Student: What surface does the binder cover on this target, a ParE-like toxin domain-containing protein from a type II toxin-antitoxin system of Pseudomonadota? Here are the sequences.

Target: MKPNYKPPFSRFVKKAHKPLQLAIEDAVEEICENPEIGEAKVGDLTGIWVYKFKFNRQEYLVAYRPPTPVETEQGAKVELLIIDFYQVGSHENFYDELKRYLRAEG

Starting nanobody: EVQLVESGGGLVQAGGSLRLSCAASGSIGNRFLRRWYRQAPGKQRELVASIFRKGSTNYVDSVKGRFTISRDNAENTLYLQMNSLKPEDTAVYYCWDITFYDINVEYWGQGTQVTVSS

Computed backbone of the complex, before any changes:
Amino acid sequence: MKPNYKPPFSRFVKKAHKPLQLAIEDAVEEICENPEIGEAKVGDLTGIWVYKFKFNRQEYLVAYRPPTPVETEQGAKVELLIIDFYQVGSHENFYDELKRYLRAEG
Amino acid sequence: EVQLVESGGGLVQAGGSLRLSCAASGSIGNRFLRRWYRQAPGKQRELVASIFRKGSTNYVDSVKGRFTISRDNAENTLYLQMNSLKPEDTAVYYCWDITFYDINVEYWGQGTQVTVSS
Repeated sequence: MKPNYKPPFSRFVKKAHKPLQLAIEDAVEEICENPEIGEAKVGDLTGIWVYKFKFNRQEYLVAYRPPTPVETEQGAKVELLIIDFYQVGSHENFYDELKRYLRAEG
Repeated sequence: EVQLVESGGGLVQAGGSLRLSCAASGSIGNRFLRRWYRQAPGKQRELVASIFRKGSTNYVDSVKGRFTISRDNAENTLYLQMNSLKPEDTAVYYCWDITFYDINVEYWGQGTQVTVSS
């Protein structure tokens, strides 16, 4: 699958130092190889998945949307499908910021 | 700016081998996800092989066991070793790269022709 990075995700990565950027890149690779590795969210975040990883004893979250069954049927091959990456960051205020972004986008 | 230049294509008889190379220019840092694509005349461009920065690989079923994707990070070069070539492998082969930090920027090579005669 091919990643597509939304502005909040890209802004965080651009500000992170190189070792953290590499850790985030590793997380994106794991999600692209197995989109079900994260936890599917419900309610206001339905359709969003969250993957957690640790770096330097701090937990980081990655919010993403894997392809839907409809989008999978439109794609000829799984490798051509897109995963949207919405946000990456530490746990503090993560979900509130994510919800604010999704409301403004939508 | 990143430029991708493929080489190593040519005309080969069925059962033969070719090694494709993709040289990357420019400062890219760690290359996250790199791929080979191919496009036969009158067909859509299709994925052939993928390699991630950590070395995980994936192949389309029609080339498994015959093709090997690899990379040399010191030379910023991507390879496709193609063995047991078939006429069905005839296509223009494209190198593809996506950076982790350039907001959804994809880089494509210009392509190299591979022609497998029977």

Tutor: It covers a strand near the N-terminus, a hydrophobic patch between helices and an acidic helical face. The structures are computed, and so is each verdict on whether a mutation helps, hurts or leaves binding alone; nothing is measured. Nanobody numbering is sequential, and every mutation is in the nanobody.

Student: What happens with R53W, in CDR2?

Tutor: Arg53 lies against the target's Leu22 and Asp26 and forms salt bridges with Glu25 and Asp26. The mutation is predicted to weaken binding. No reliable pose emerges, but tryptophan cannot pair with those acids, a likely cost.

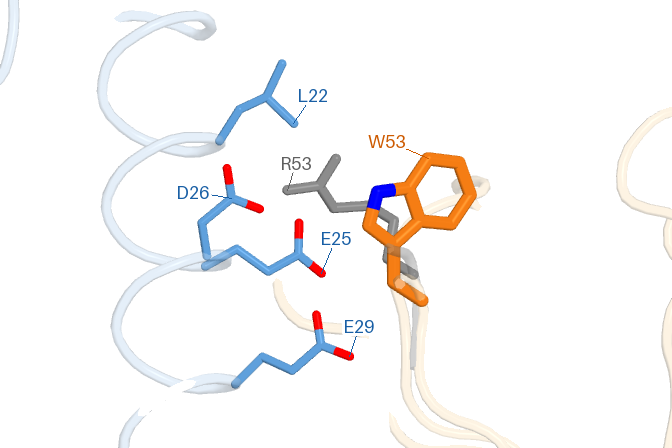
R53W beside target Leu22, Glu25, Asp26 and Glu29, with the old side chain gray, the new one orange and target residues blue. Throughout, dashed lines are the polar contacts of just the one model drawn; the text counts only contacts that most of the models share.

Student: And F100L, in CDR3?

Tutor: Phe100 nestles among the target's Tyr5, Phe9, Val13, Ile24, Glu25 and Val28. Predicted binding is about unchanged, so the starting design stays. Leucine reaches only Tyr5, Val13 and Glu25, while the binder's Lys54 gains a backbone hydrogen bond with target Glu29. A smaller hydrophobic group seems tolerable.

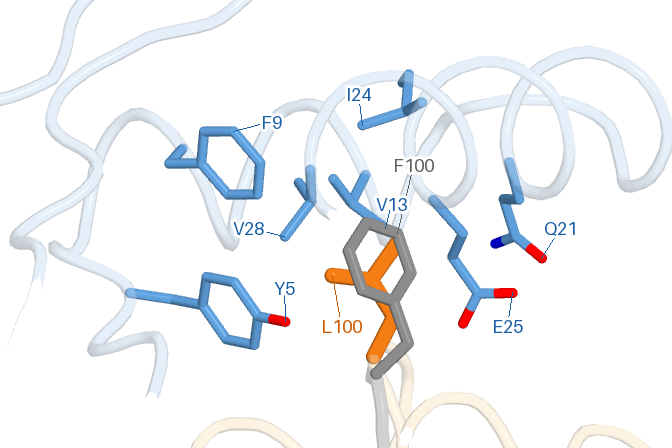
F100L among target Tyr5, Phe9, Val13, Ile24 and their neighbors.

Student: What about Y101K next door?

Tutor: Tyr101 rests on the target's Val13 and Gln21. The calculation disfavors lysine. Its placement is uncertain, but a flexible, charged chain probably covers that surface less well than a ring.

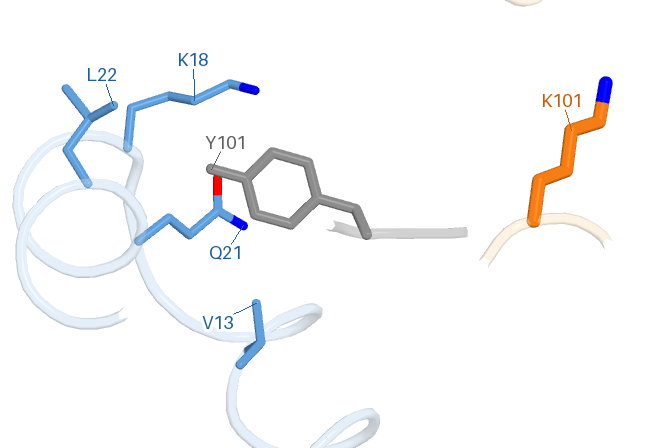
Y101K, overlaid on the earlier pose, near target Val13, Lys18, Gln21 and Leu22.

Student: How does R35Q, in CDR1, fare?

Tutor: Arg35 hydrogen-bonds to the backbone of target Met1. There is no clear predicted change, and arginine stays. That bond may matter little, though the variant has no dependable pose to check.

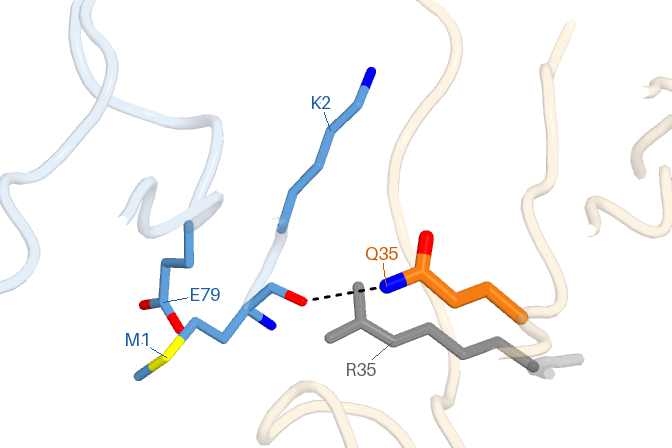
R35Q near target Met1, Lys2 and Glu79.

Student: Suppose F32H and R53M come together?

Tutor: Phe32, in CDR1, has no steady target contact, while Arg53 holds its two salt bridges. The pair is predicted to bind worse, and its pose is unresolved. Losing the charge could explain this, but the two effects cannot be separated.

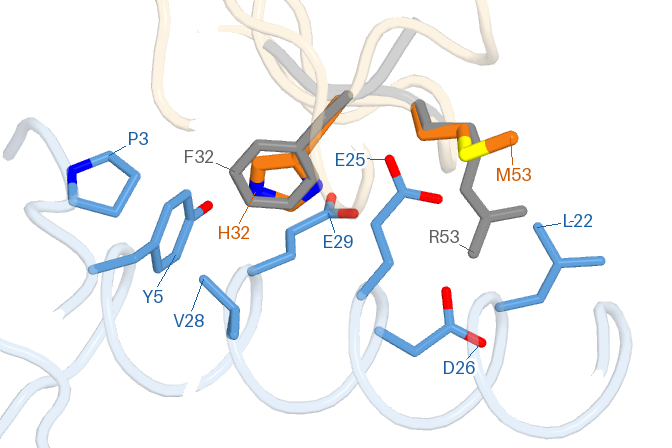
F32H and R53M, overlaid on the earlier pose, with target residues including Pro3, Glu25, Asp26 and Glu29.

Student: And L33I with W96I?

Tutor: Leu33, in CDR1, makes no lasting contact, and Trp96, in CDR3, leans on the target's Lys2. This is a predicted loss, without a trustworthy pose. Isoleucine may offer that lysine too little surface, though either mutation could be responsible.

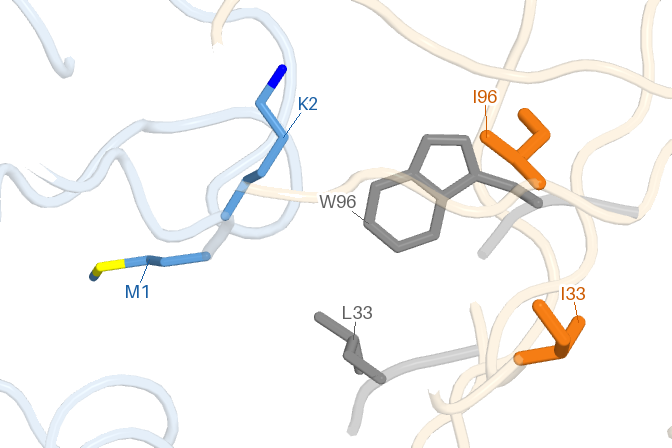
L33I and W96I, overlaid on the earlier pose, with target Met1 and Lys2.

Student: What does R53S do?

Tutor: It replaces the arginine paired with target Glu25 and Asp26, and is predicted to impair binding. The geometry is uncertain, but serine has neither arginine's reach nor its charge.

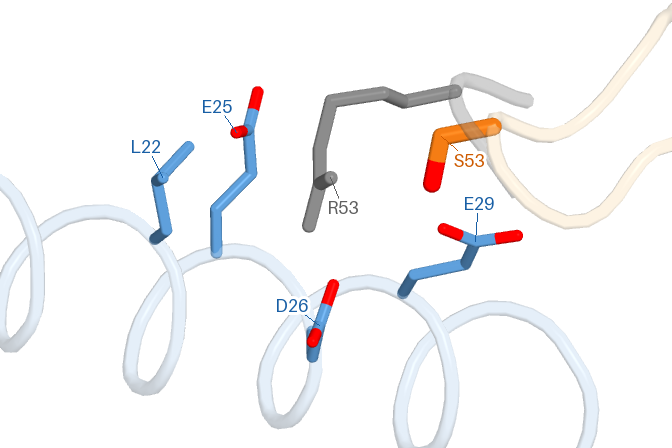
R53S, overlaid on the earlier pose, near target Leu22, Glu25, Asp26 and Glu29.

Student: And K54Y, also in CDR2?

Tutor: Lys54 forms a salt bridge with the target's Glu30. Tyrosine is disfavored by the calculation. No convincing pose results, though giving up that ion pair is a plausible cause.

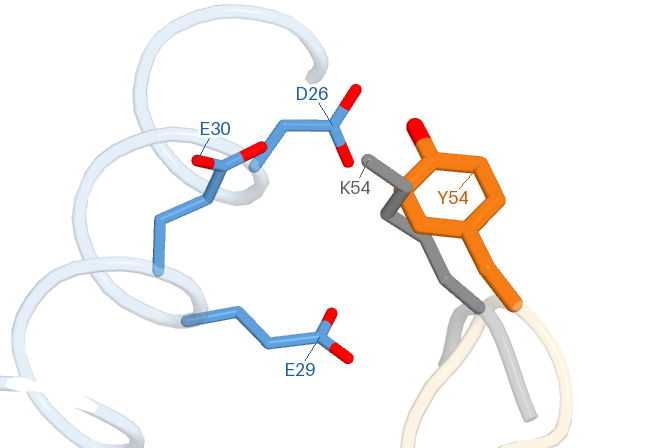
K54Y, overlaid on the earlier pose, near target Asp26, Glu29 and Glu30.

Student: How about N104R, in CDR3?

Tutor: Asn104 sits against target Tyr5 and hydrogen-bonds to its backbone. Arginine is predicted to bind worse. Its contacts are unknown, but it may be too long to make that close bond.

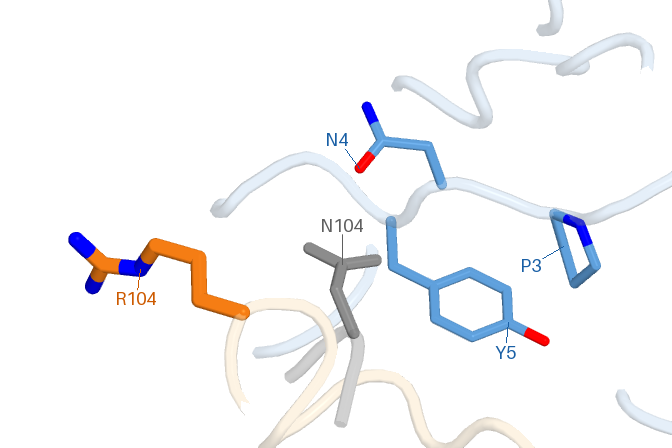
N104R, overlaid on the earlier pose, beside target Pro3, Asn4 and Tyr5.

Student: What comes of K54N?

Tutor: Lys54, the partner of target Glu30, is replaced, and the result is a predicted loss with no settled pose. Asparagine is polar but neutral, which suggests that polarity alone is not enough here.

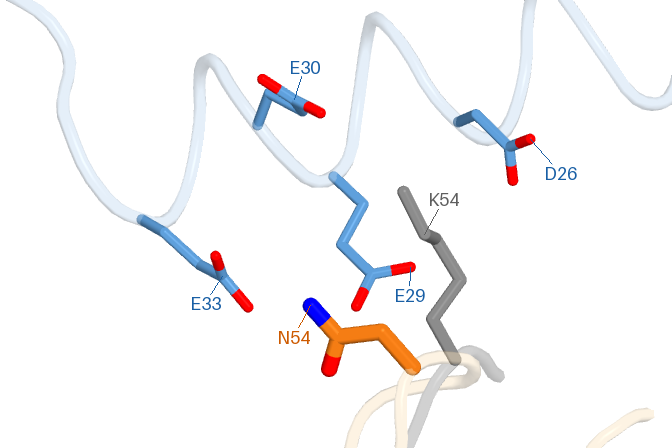
K54N, overlaid on the earlier pose, near target Asp26, Glu29, Glu30 and Glu33.

Student: And K54N combined with Y101H?

Tutor: Lys54 pairs with target Glu30, and Tyr101 covers target Val13 and Gln21. Together the mutations are predicted to weaken binding, and the pose is uncertain. K54N is already disfavored alone, so this says little about histidine.

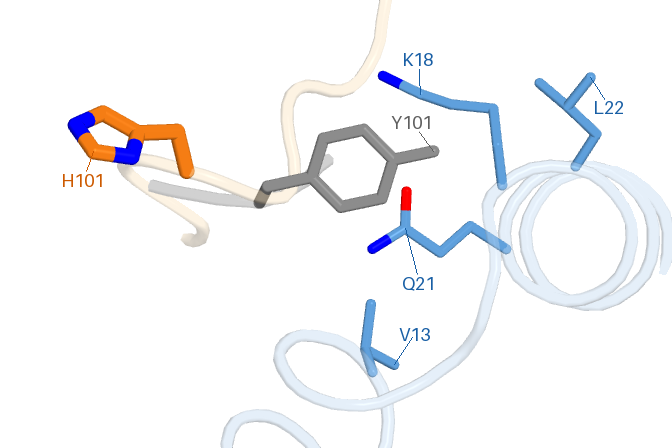
Y101H near target Val13, Lys18, Gln21 and Leu22.

Student: What about R53T?

Tutor: Again the starting point is the arginine touching target Leu22, Glu25 and Asp26. The calculation disfavors threonine and cannot place it reliably. Like serine, it is short and neutral, probably a poor match for the acids.

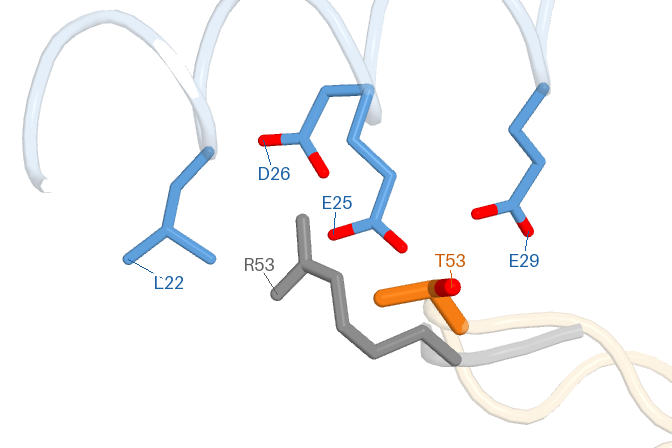
R53T, overlaid on the earlier pose, near target Leu22, Glu25, Asp26 and Glu29.

Student: And N104F?

Tutor: This replaces the asparagine bonded to the backbone of target Tyr5, and is predicted to impair binding. There is no firm pose, but a phenyl ring cannot make that hydrogen bond. With arginine also disfavored, a compact polar group seems preferred.

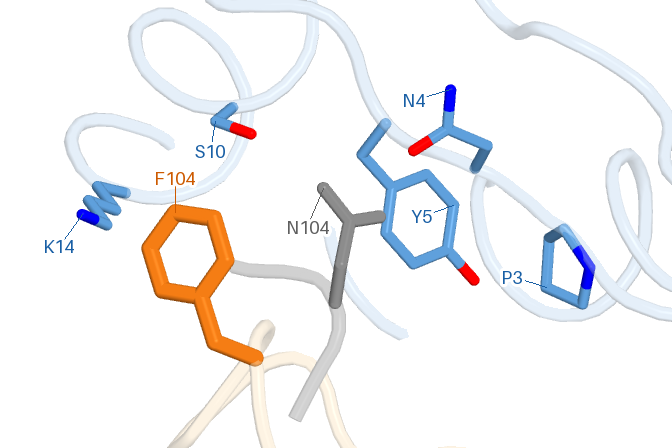
N104F near target Pro3, Asn4, Tyr5, Ser10 and Lys14.

Student: How does R53K do?

Tutor: Arg53 still touches target Leu22 and bridges to Glu25 and Asp26. Lysine is predicted to strengthen binding, giving a new best design so far. It trades those contacts for a backbone hydrogen bond with target Glu29. Elsewhere the binder's Asn30, Phe32 and Leu47 gain contact with the target's Glu25, Pro3 and Leu80, respectively.

Student: So the salt bridges are dispensable?

Tutor: Those particular ones seem to be. Lysine may keep a general attraction to the acidic face, which the neutral replacements lack, while letting the binder settle differently.

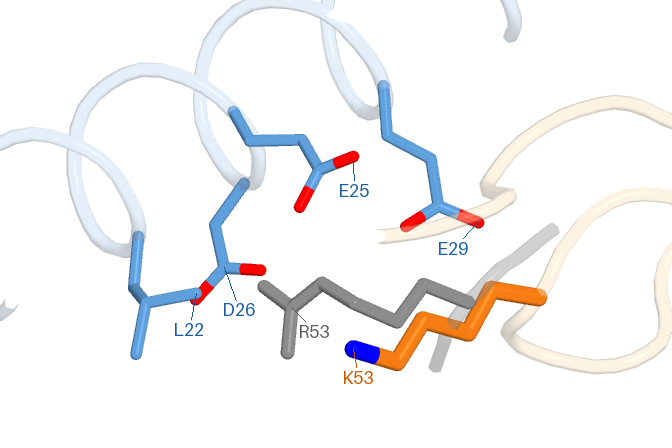
R53K beside target Leu22, Glu25, Asp26 and Glu29.

Student: With Lys53 carried forward, what do F100L and Y101S do together?

Tutor: Phe100 fills its hydrophobic patch, and Tyr101 now touches only target Gln21. The predicted loss is large, with no reliable pose. F100L alone is about neutral in the starting design, which casts suspicion on serine, but shrinking both rings at once may be the problem.

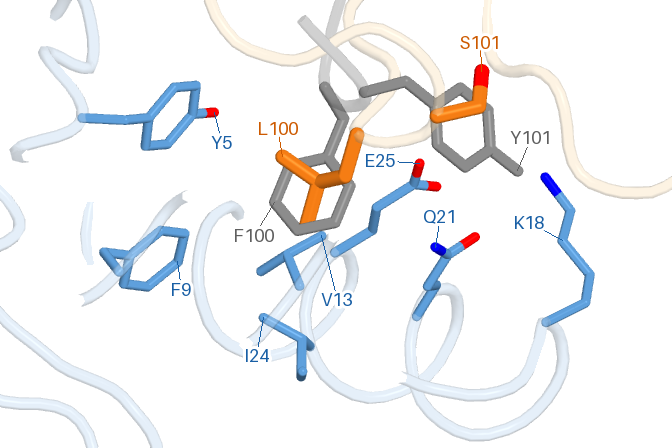
F100L and Y101S with target residues including Tyr5, Phe9, Val13 and Gln21.

Student: And K54R?

Tutor: In the best design so far, Lys54 lies against target Glu29, shares a backbone hydrogen bond with it and pairs with Glu30. Arginine is predicted to bind worse. Yet it keeps all of these, and adds packing against Glu30 and a salt bridge with Glu33. The contacts do not explain the result.

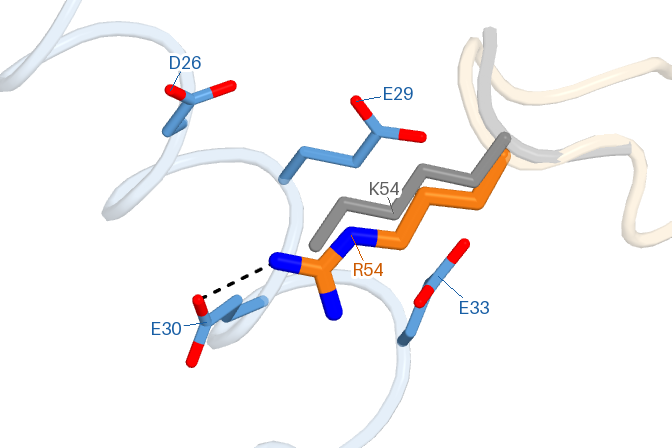
K54R near target Asp26, Glu29, Glu30 and Glu33.

Student: What about F52W with I103M?

Tutor: Phe52, in CDR2, rests on the target's Glu29, Cys32 and Glu33, while Ile103, in CDR3, only grazes its Tyr5 and Ser10. The pair brings a large predicted gain and becomes the best design so far. Trp52 covers Glu29 and Cys32, and Met103 settles against Tyr5, Ser10 and Val13.

The binder's Lys54 also gains packing and a salt bridge with target Asp26, and its Ile98 meets target Pro3. The contacts that Asn30, Phe32 and Lys53 gained with R53K disappear. Methionine's longer, flexible chain may fill the patch better, and tryptophan offers a broader face, but neither can be credited alone.

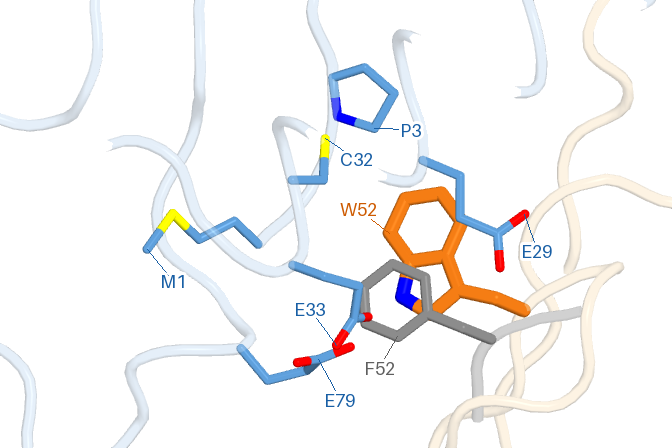
F52W with target residues including Glu29, Cys32 and Glu33.

Student: Building on that, how do R31T and K54R fare?

Tutor: Arg31, in CDR1, has no steady target contact. Lys54 lies against target Asp26 and Glu29, with a salt bridge to the first and a backbone hydrogen bond with the second. The calculation disfavors the pair. Thr31 makes no steady contact either, and Arg54 still touches Glu29 but pairs with Glu30, losing Asp26 and the hydrogen bond. Arginine is the likelier cause, given its earlier result, though R31T may contribute.

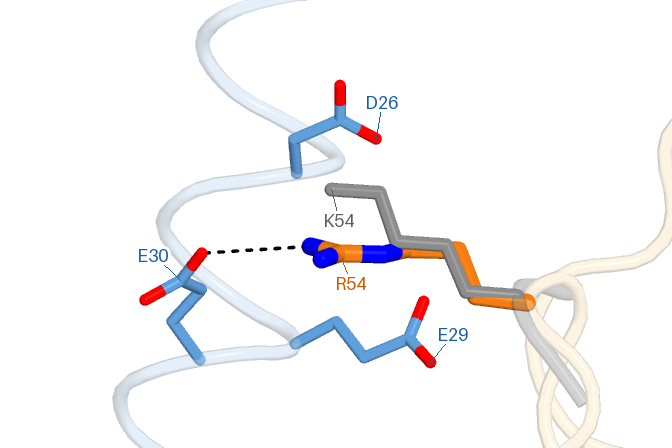
K54R near target Asp26, Glu29 and Glu30.

Student: Which design comes out best overall?

Tutor: The one carrying F52W, R53K and I103M. It is predicted to bind far better than the starting design, with moderate confidence in the modelled interface.

Final nanobody: EVQLVESGGGLVQAGGSLRLSCAASGSIGNRFLRRWYRQAPGKQRELVASIWKKGSTNYVDSVKGRFTISRDNAENTLYLQMNSLKPEDTAVYYCWDITFYDMNVEYWGQGTQVTVSS

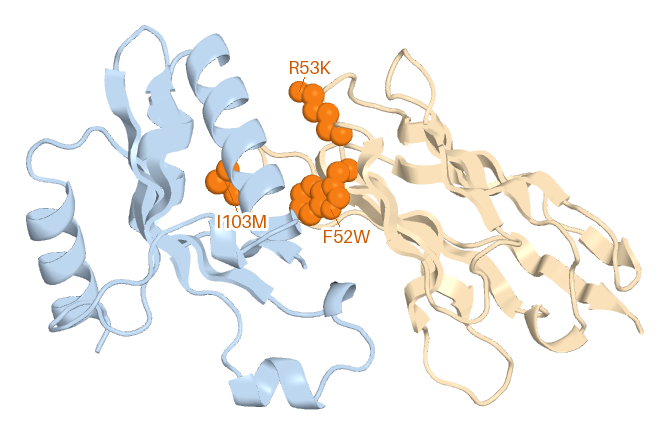
The final complex, with the target pale blue, the binder pale orange and side chains that differ from the start as orange spheres.

Student: So what does this target want from a binder?

Tutor: The predictions favor hydrophobic side chains over the target's Tyr5 and Val13, supplied by the binder's Phe100 and Met103, with Tyr101 alongside on target Gln21. Along the target's N-terminal strand they favor the compact, hydrogen-bonding Asn104, while the binder's Trp96 and Glu106 meet target Lys2.

On the acidic face they favor lysines at binder positions 53 and 54, which in the final model pair with target Glu25 and Asp26. Beside them, Trp52, favored together with Met103, covers target Glu29 and Cys32.

The calculation argues against neutral replacements or arginine at 53 and 54, lysine at 101, bulky residues at 104, and shrinking 100 and 101 together. An extra salt bridge does not guarantee a predicted gain.